# Reshaping a helical minibinder against a cupin domain

A glutamate stands on a strand of the target, offering its negative charge between small hydrophobic side chains and a nearby proline-containing loop. The target is a cupin type-2 domain-containing protein from Actinomycetes, and its partner is a 77-residue minibinder. Nothing here comes from a binding experiment: every structure and outcome is computed.

Target sequence: MIDRRLLLRTSGGAAAGALGAIALSSTAAAAAEPAGHSTAHHPVDPDPTAGVTRTLLQEHPSPAEGWEAVQTLVQIPRHKESGRHSHPGIEVGYIIHGDVLMEFDDRPPLRLRTGDPFFIPDGAVHNARNVGTVTTMMLSTYVVDETKPLVTTY

Starting binder: MSELYRQIIDLLRRLLRNPDAAARARIARALEEAVERVKDPALRRAFYRLMRHGGADSFGDLSDELIRRLIRIVEEA

Predicted starting complex, target first:
């Protein structure tokens, strides 16, 4: 109670939580060699998810037992995409910067720009595609089953 | 220690020994299947919290440091 407002001001510098969560793993997966020895048949985009990062900003237990609030900064380089994936819960997000086509398996795509919020229903398979000219930055907040992976890829 | 937990530790050690991305992906899928059979929700939570801390979408993306931490967690479970 005492420091709720003060805690919010200090957590506004969420840099502390993000420092330990360097999301280089996506770039490591993107470093899987393109099939350079067979370049004659290789597409011009050897890895459409290369350079995409999901940096943990914070995570906390929710009031509902077994469910966590998770918040990430998602960065998608120009001409890249998150890849088709789902979460074991919901996502409520906000486009900090960029121009995104949010594609879904079961509904029409949504065009999202800087300042637009978005919602991903529980288990919905979606793909965030950067259709702009700058790195997309999205603030993604999840309420998810703590005993499952945050991302399931298809 | 249970047979499932020994299997999980073995898969984690195989990740440490395999730098090849395709091999790591196969091992990671087997590890995910094994972790899903863990009945202790606290252990499953610990696994997926470490994935999130490492920015990893798959167990194959974890650093060796985080893999070793998971081995210790399972050994102490």
């Amino acid at each position: 109670m005492i420091d709720r407002r003060l805690l919010l001001r200090t957590s506004g510098g969420a840099a502390a939580g993000a420092l330990g969560a360097i999301a280089l793993s996506s770039t490591a997966a993107a470093a899987a060699e393109p099939a350079g020895h067979s370049t004659a048949h290789h597409p011009v985009d050897p890895d459409p998810t290369a350079g995409v990062t999901r940096t943990l900003l914070q995570e906390h237990p929710s009031p509902a037992e077994g469910w966590e609030a998770v918040q990430t900064l998602v960065q998608i380089p120009r001409h890249k995409e998150s890849g088709r994936h789902s979460h074991p819960g919901i996502e409520v997000g906000y486009i900090i910067h960029g121009d995104v086509l949010m594609e879904f398996d079961d509904r029409p795509p949504l065009r999202l720009r800087t300042g637009d919020p978005f919602f991903i229903p529980d288990g919905a398979v979606h793909n965030a595609r950067n259709v702009g000219t700058v790195t997309t930055m999205m603030l993604s907040t999840y309420v998810v089953d703590e005993t499952k992976p945050l991302v399931t890829t298809y | 220690m249970s047979e499932l937990y020994r299997q999980i530790i073995d898969l984690l050690r195989r990740l440490l020994r395999n730098p090849d991305a395709a091999a790591r992906a196969r091992i990671a899928r087997a590890l995910e299947e094994a972790v899903e059979r863990v009945k202790d929700p606290a252990l499953r939570r610990a696994f997926y919290r470490l994935m999130r801390h490492g920015g990893a979408d798959s167990f194959g993306d974890l650093s060796d440091e985080l893999i070793r931490r998971l081995i210790r967690i399972v050994e102490e479970a």

The binder docks mainly through helix 3. Its Arg45, Arg49 and Arg52 face an acidic patch formed by the target's Glu59 (the glutamate above), Glu68 and Glu146. Binder Arg44 and Tyr48 rest on the target loop from Thr147 to Pro149, while binder Asp57 reaches target Arg54. Each trial modifies the best design so far, called the working design, and is compared with it.

## Trial 1: Arg45His/His53Gly/Gly54Asn

All three replacements fall in helix 3. Arg45 forms salt bridges with target Glu68 and Glu146, His53 grazes target Leu56, and Gly54 has no steady contact.

As for this variant, the binder ends up binding worse in the prediction, and no reliable pose emerges. Histidine is shorter than arginine and mostly neutral, and a new glycine can loosen a helix. Either might contribute.

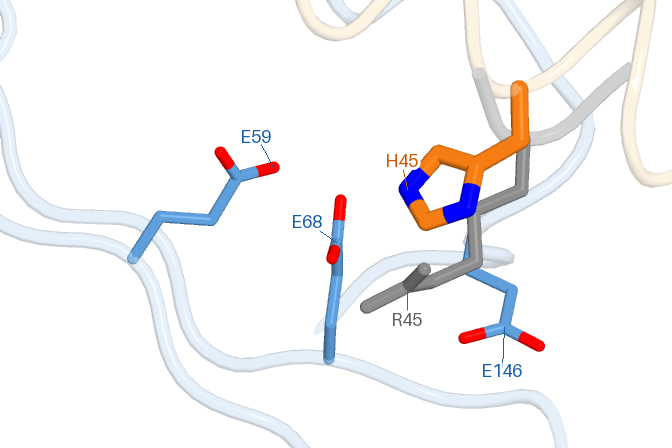
Arg45His near target Glu59, Glu68 and Glu146, with the old side chain gray, the new one orange and target residues blue. These views use one predicted model apiece and draw its polar contacts as dashes; some don't hold up in repeat predictions, and the text doesn't count them.

## Trial 2: Ala56Phe

Ala56 lies in the binder loop after helix 3 and makes no lasting contact with the target.

Once Ala56Phe is considered, binding is expected to stay about level with the working design. The ring settles against target Arg54, Leu56, Thr72 and Leu150, but the pose shifts, separating binder Arg45 from Glu68 and binder Asp57 from Val151. Gains and losses plausibly cancel, and the starting design stays.

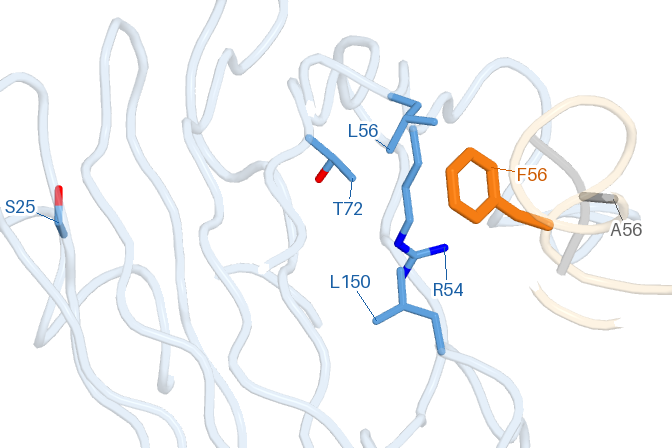
Ala56Phe with target Arg54, Leu56, Thr72 and Leu150.

## Trial 3: Pro41Arg/Tyr48Trp/Asp57Ile

In helix 3, Pro41 brushes target Thr147, and Tyr48 lies across Thr147, Lys148 and Pro149. Asp57, in the binder loop, pairs with target Arg54 and touches Val151.

Per the model, binding after these replacements moves upward, and the variant becomes the working design. Arg41 forms a salt bridge with Glu146 and leans on Thr147. Trp48 keeps the tyrosine's packing and adds a hydrogen bond to the Thr147 backbone, which its ring NH can donate. Ile57 trades the salt bridge for packing on Arg54, still touching Val151. The pose shifts, and binder Arg45 loses Glu68. No single replacement can be credited.

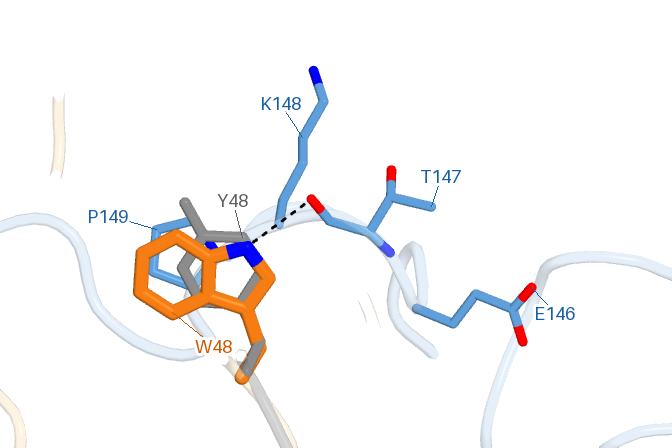
Tyr48Trp beside target Glu146, Thr147, Lys148 and Pro149.

## Trial 4: Ile57Phe

The binder's Ile57 rests against target Arg54 and Val151.

Introduced into the binder, Ile57Phe gives an improved predicted affinity and is carried forward. The ring covers Arg54, Leu56, Thr72 and Leu150, the surface Phe56 reaches in trial 2. As the pose adjusts, binder His53 gains packing on Leu56 and a hydrogen bond to Glu59, while binder Arg52 leaves Val70. Broader nonpolar contact and the new seating may both help in this context.

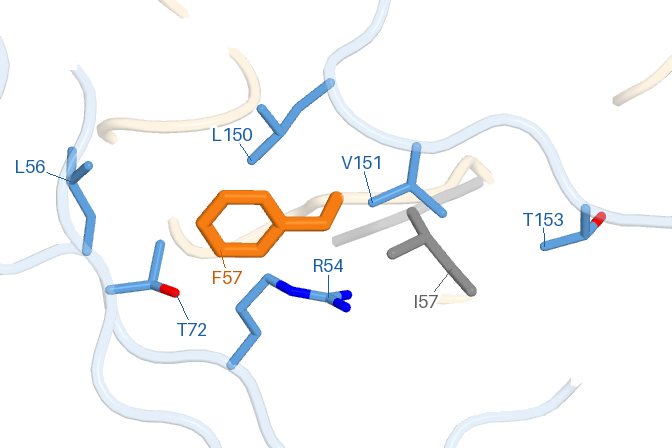
Ile57Phe among target Arg54, Leu56, Thr72, Leu150 and Val151.

## Trial 5: Arg49Phe/Arg52Met

These helix 3 arginines face the acidic patch. Arg49 pairs with target Glu59, while Arg52 bridges Glu59 and Glu68 and lies against Leu150.

The predicted affinity of this variant is greatly diminished versus the working design, and the model cannot place it with confidence. Phenylalanine and methionine offer bulk without charge, so the likely cost is leaving the target's carboxylates without partners.

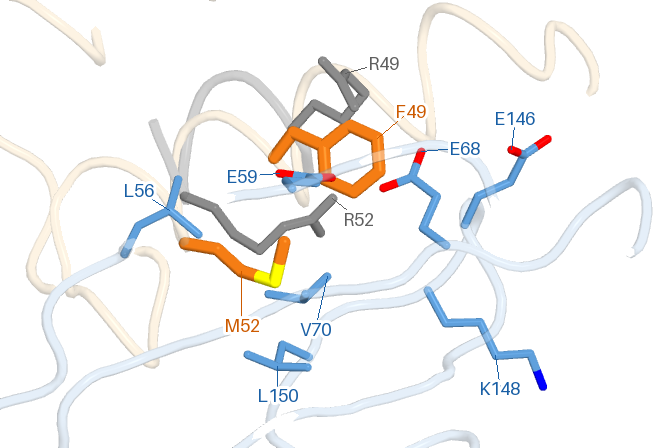
Arg49Phe/Arg52Met laid onto the earlier design's pose, near target Glu59, Glu68, Val70 and Leu150.

## Trial 6: Phe57Leu

Phe57 spreads from the binder loop over target Arg54, Leu56, Thr72 and Leu150.

With Phe57Leu, computed binding deteriorates, so phenylalanine stays. Leucine reaches only Val151 and the pose shifts. Binder Arg52 regains Val70, but binder His53 loses its hydrogen bond to Glu59. In this background, leucine apparently cannot support the seating that the ring allows.

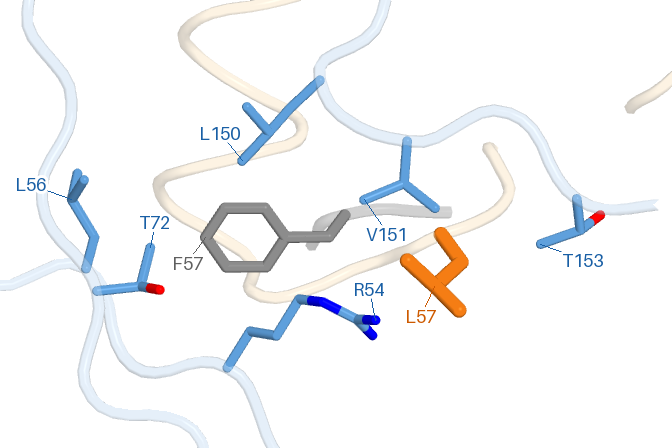
Phe57Leu with target Arg54, Leu56, Thr72, Leu150 and Val151.

## Trial 7: His53Arg

His53, late in helix 3, touches target Leu56 and hydrogen-bonds to Glu59.

As for His53Arg, the binder is predicted to end up binding better, and this becomes the working design. Arg53 lies against Glu59, and binder Arg52 recovers its contact with Val70. No steady salt bridge appears for Arg53 at this stage, but a long, positive side chain beside the acidic patch is a plausible advantage.

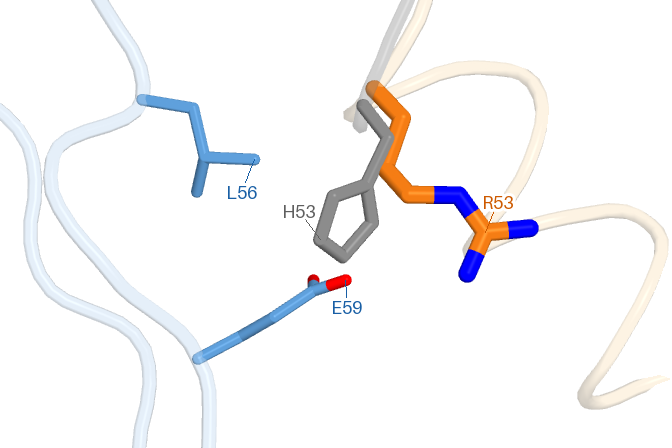
His53Arg next to target Leu56 and Glu59.

## Trial 8: Arg45Thr/Arg49Ala

In helix 3, Arg45 pairs with target Glu146, while Arg49 now only skims Glu59 and Glu68.

Once this variant is considered, binding is expected to fall far below that of the working design. Thr45 still touches Glu146 but cannot form a salt bridge, and Ala49 hardly reaches Glu59. Losing positive charge over the acidic patch is the probable cause. Even a loosely placed arginine may contribute, since electrostatic attraction acts beyond direct contact.

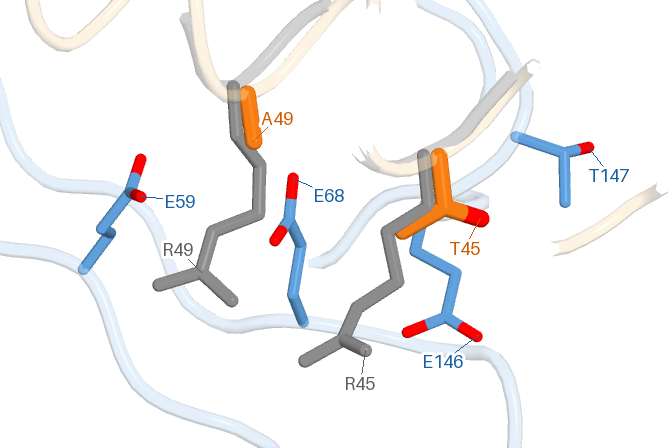
Arg45Thr/Arg49Ala facing target Glu59, Glu68, Glu146 and Thr147.

## Trial 9: Arg49Glu/Arg52Asp/Phe57Thr

Binder Arg49 hovers by target Glu59 and Glu68. Arg52 forms salt bridges with both and rests on Val70 and Leu150. Phe57 covers the surface around target Leu56.

Per the model, binding moves sharply downward, and no dependable pose is found. Acidic side chains aimed at an acidic patch should be repelled. The ring at position 57 disappears too, so the loss cannot be apportioned.

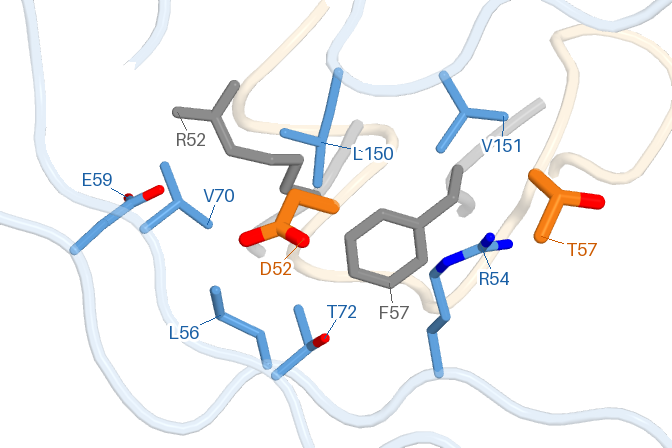
Arg52Asp and Phe57Thr laid onto the earlier design's pose, with target Arg54, Leu56, Glu59, Val70 and Leu150.

## Trial 10: Arg45Ile/Arg49Lys/Arg53Lys

Along helix 3, Arg45 pairs with target Glu146, Arg49 lightly touches Glu59 and Glu68, and Arg53 lies against Glu59.

Introduced together, these replacements compromise the predicted affinity and are dropped. In a shifted pose, Ile45 rests on Glu146 and Thr147, Lys49 forms a salt bridge with Glu68, and Lys53 only brushes Leu56 and Glu59. The loss is milder than in trial 8, perhaps because position 49 stays positive.

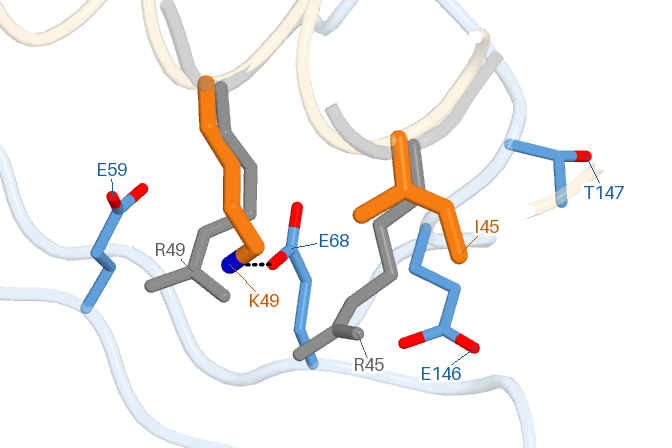
Arg45Ile/Arg49Lys near target Glu59, Glu68, Glu146 and Thr147.

## Trial 11: Glu36Val/Arg44Leu/Phe57Asp

Glu36, in helix 2, grazes target Pro149. Arg44, in helix 3, leans on Thr147, and Phe57 covers Arg54, Leu56, Thr72 and Leu150.

Predicted affinity is roughly retained, and the working design stands. Val36 makes no steady contact, while Leu44 keeps the packing on Thr147. Asp57 restores the original salt bridge with Arg54 and contact with Val151. Binder Arg49 settles onto Glu59 and Glu68 and binder Arg53 onto Leu56, although binder Glu32 leaves Pro149. These polar and packing gains may offset the missing ring.

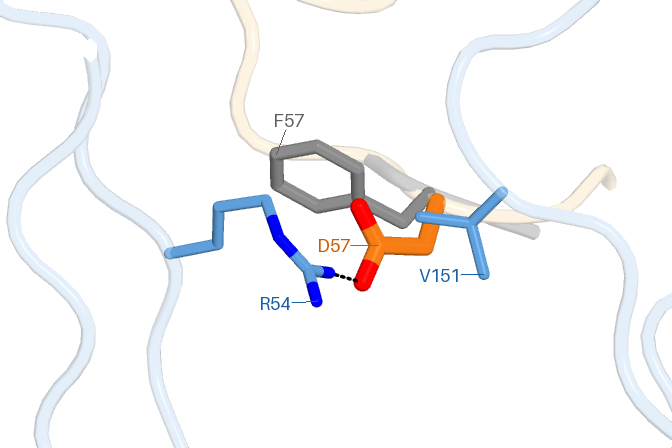
Phe57Asp with target Arg54 and Val151, the old binder laid onto the new pose.

## Trial 12: Glu32Gln/Phe57Ile

Glu32, in helix 2, touches target Pro149 and hydrogen-bonds to Thr152. Phe57 still occupies the surface around target Leu56.

For this pair, modelled binding deteriorates greatly, and the variant is set aside. Gln32 keeps Pro149 but lacks the hydrogen bond, and Ile57 contacts just Arg54 and Val151. Both sites give something up, and this trial alone cannot separate them.

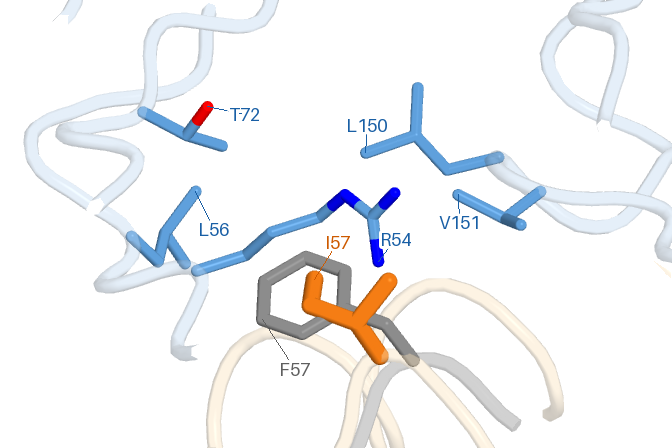
Phe57Ile among target Arg54, Leu56, Thr72, Leu150 and Val151.

## Trial 13: Gly54Ala

The binder's Gly54 sits at the end of helix 3, with no steady target contact.

As for Gly54Ala, the binder ends up with worse predicted binding, so glycine stays. Alanine makes no steady contact either, yet the pose shifts and binder Phe57 loses target Leu56. Alanine permits fewer backbone conformations than glycine, which may alter how the following loop presents the ring.

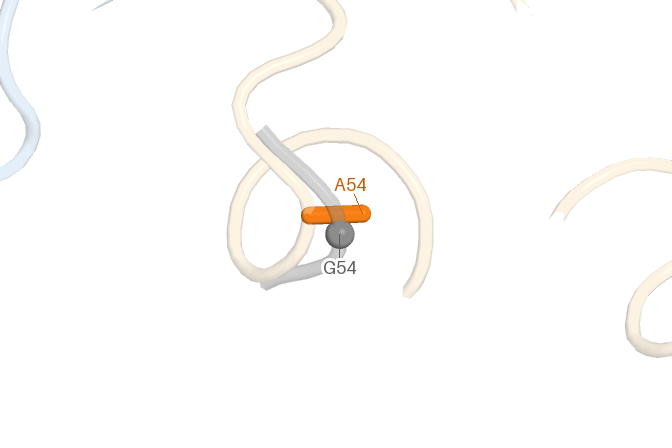
Gly54Ala, with the old binder laid onto the new pose and no target residue near enough to draw.

## Trial 14: Gly54Ala/Phe57Ile

Binder Gly54 has no steady partner on the target, while Phe57 lies on Arg54, Leu56, Thr72 and Leu150.

Once the two replacements are considered together, binding is expected to increase, and the variant becomes the working design. Ala54 stays clear of the target, and Ile57 rests on Arg54 and Val151. Binder Arg49 gains packing on Glu59 and binder Arg53 on Leu56, while binder Glu32 leaves Pro149.

Alanine fares poorly beside Phe57, and isoleucine trails phenylalanine beside Gly54 in trial 4. The positions therefore appear coupled: the loop shape that alanine encourages may suit isoleucine better.

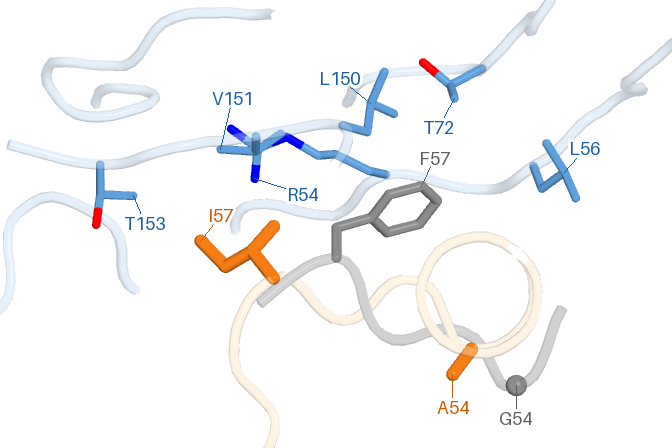
Gly54Ala/Phe57Ile with target Arg54, Leu56, Leu150 and Val151.

## Trial 15: Glu32Gln

In the working design, Glu32 of helix 2 no longer has a steady target contact.

Per the model, binding after Glu32Gln moves steeply downward, so glutamate is kept. Gln32 grazes Pro149, binder Arg41 gains a salt bridge with Glu146, and binder Ile57 loses target Arg54. These small changes do not explain so large a drop. The result does suggest that Glu32Gln contributes to the loss in trial 12.

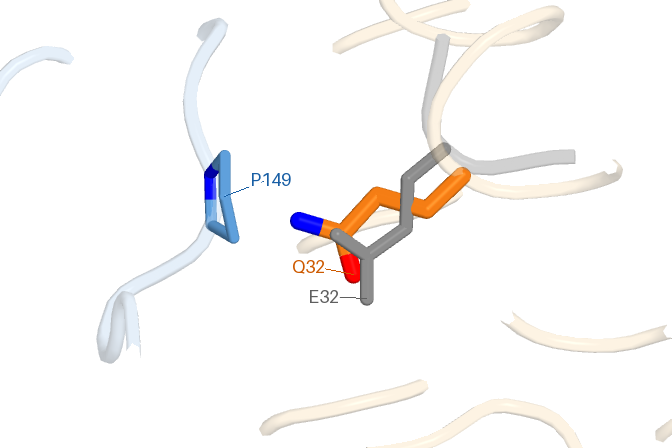
Glu32Gln beside target Pro149.

## Trial 16: Arg44Ala/Trp48Met

In helix 3, Arg44 leans on target Thr147. Trp48 covers Thr147, Lys148 and Pro149 and hydrogen-bonds to the Thr147 backbone.

Introduced into the binder, this pair lowers the predicted affinity and is not kept. Ala44 and Met48 touch the same residues as before, but methionine cannot donate the hydrogen bond. Binder Arg49 also loses Glu59, and binder Ile57 loses Arg54. The broad indole may help seat the helix, although Arg44Ala could share the blame.

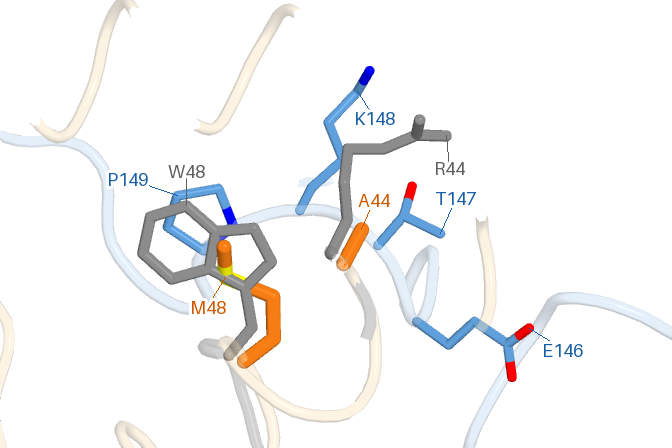
Arg44Ala/Trp48Met along target Glu146, Thr147, Lys148 and Pro149.

## The final design

The best design overall comes from trial 14 and differs from the start by Pro41Arg/Tyr48Trp/His53Arg/Gly54Ala/Asp57Ile. It is predicted to bind far better than the starting binder, with a confidently modelled interface.

Final binder: MSELYRQIIDLLRRLLRNPDAAARARIARALEEAVERVKDRALRRAFWRLMRRAGAISFGDLSDELIRRLIRIVEEA

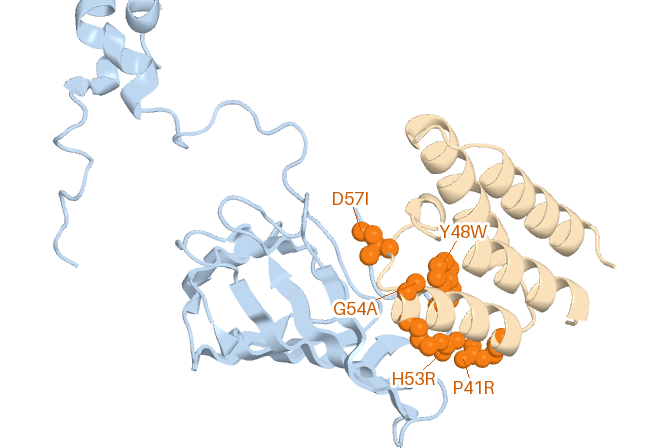
The whole final complex, with the target pale blue, the binder pale orange and side chains that differ from the start as orange spheres.

## What this target wants from a binder

The predictions favor a row of arginines on helix 3 facing the acidic patch. In the final model, binder Arg45 pairs with target Glu68 and Glu146, Arg49 and Arg52 each with Glu59 and Glu68, and Arg53 with Glu59. Arg52 and Arg53 also pack on nearby hydrophobic residues. Every variant that strips charge from position 45, 49 or 52 fares worse, though none tests these positions singly.

Against the target's Thr147 to Pro149 loop, the favored designs carry tryptophan at position 48, combining a broad face with a hydrogen-bond donor. Binder Arg41 and Arg44 add packing on Thr147, and position 44 appears to tolerate leucine.

Binder positions 54 and 57 are best chosen together: glycine with phenylalanine or, better in the predictions, alanine with isoleucine resting on target Arg54 and Val151.

The predictions argue against neutral or acidic side chains opposite the target's glutamates, against alanine at 54 alongside phenylalanine at 57, and against glutamine in place of binder Glu32, whose importance the contacts leave unexplained.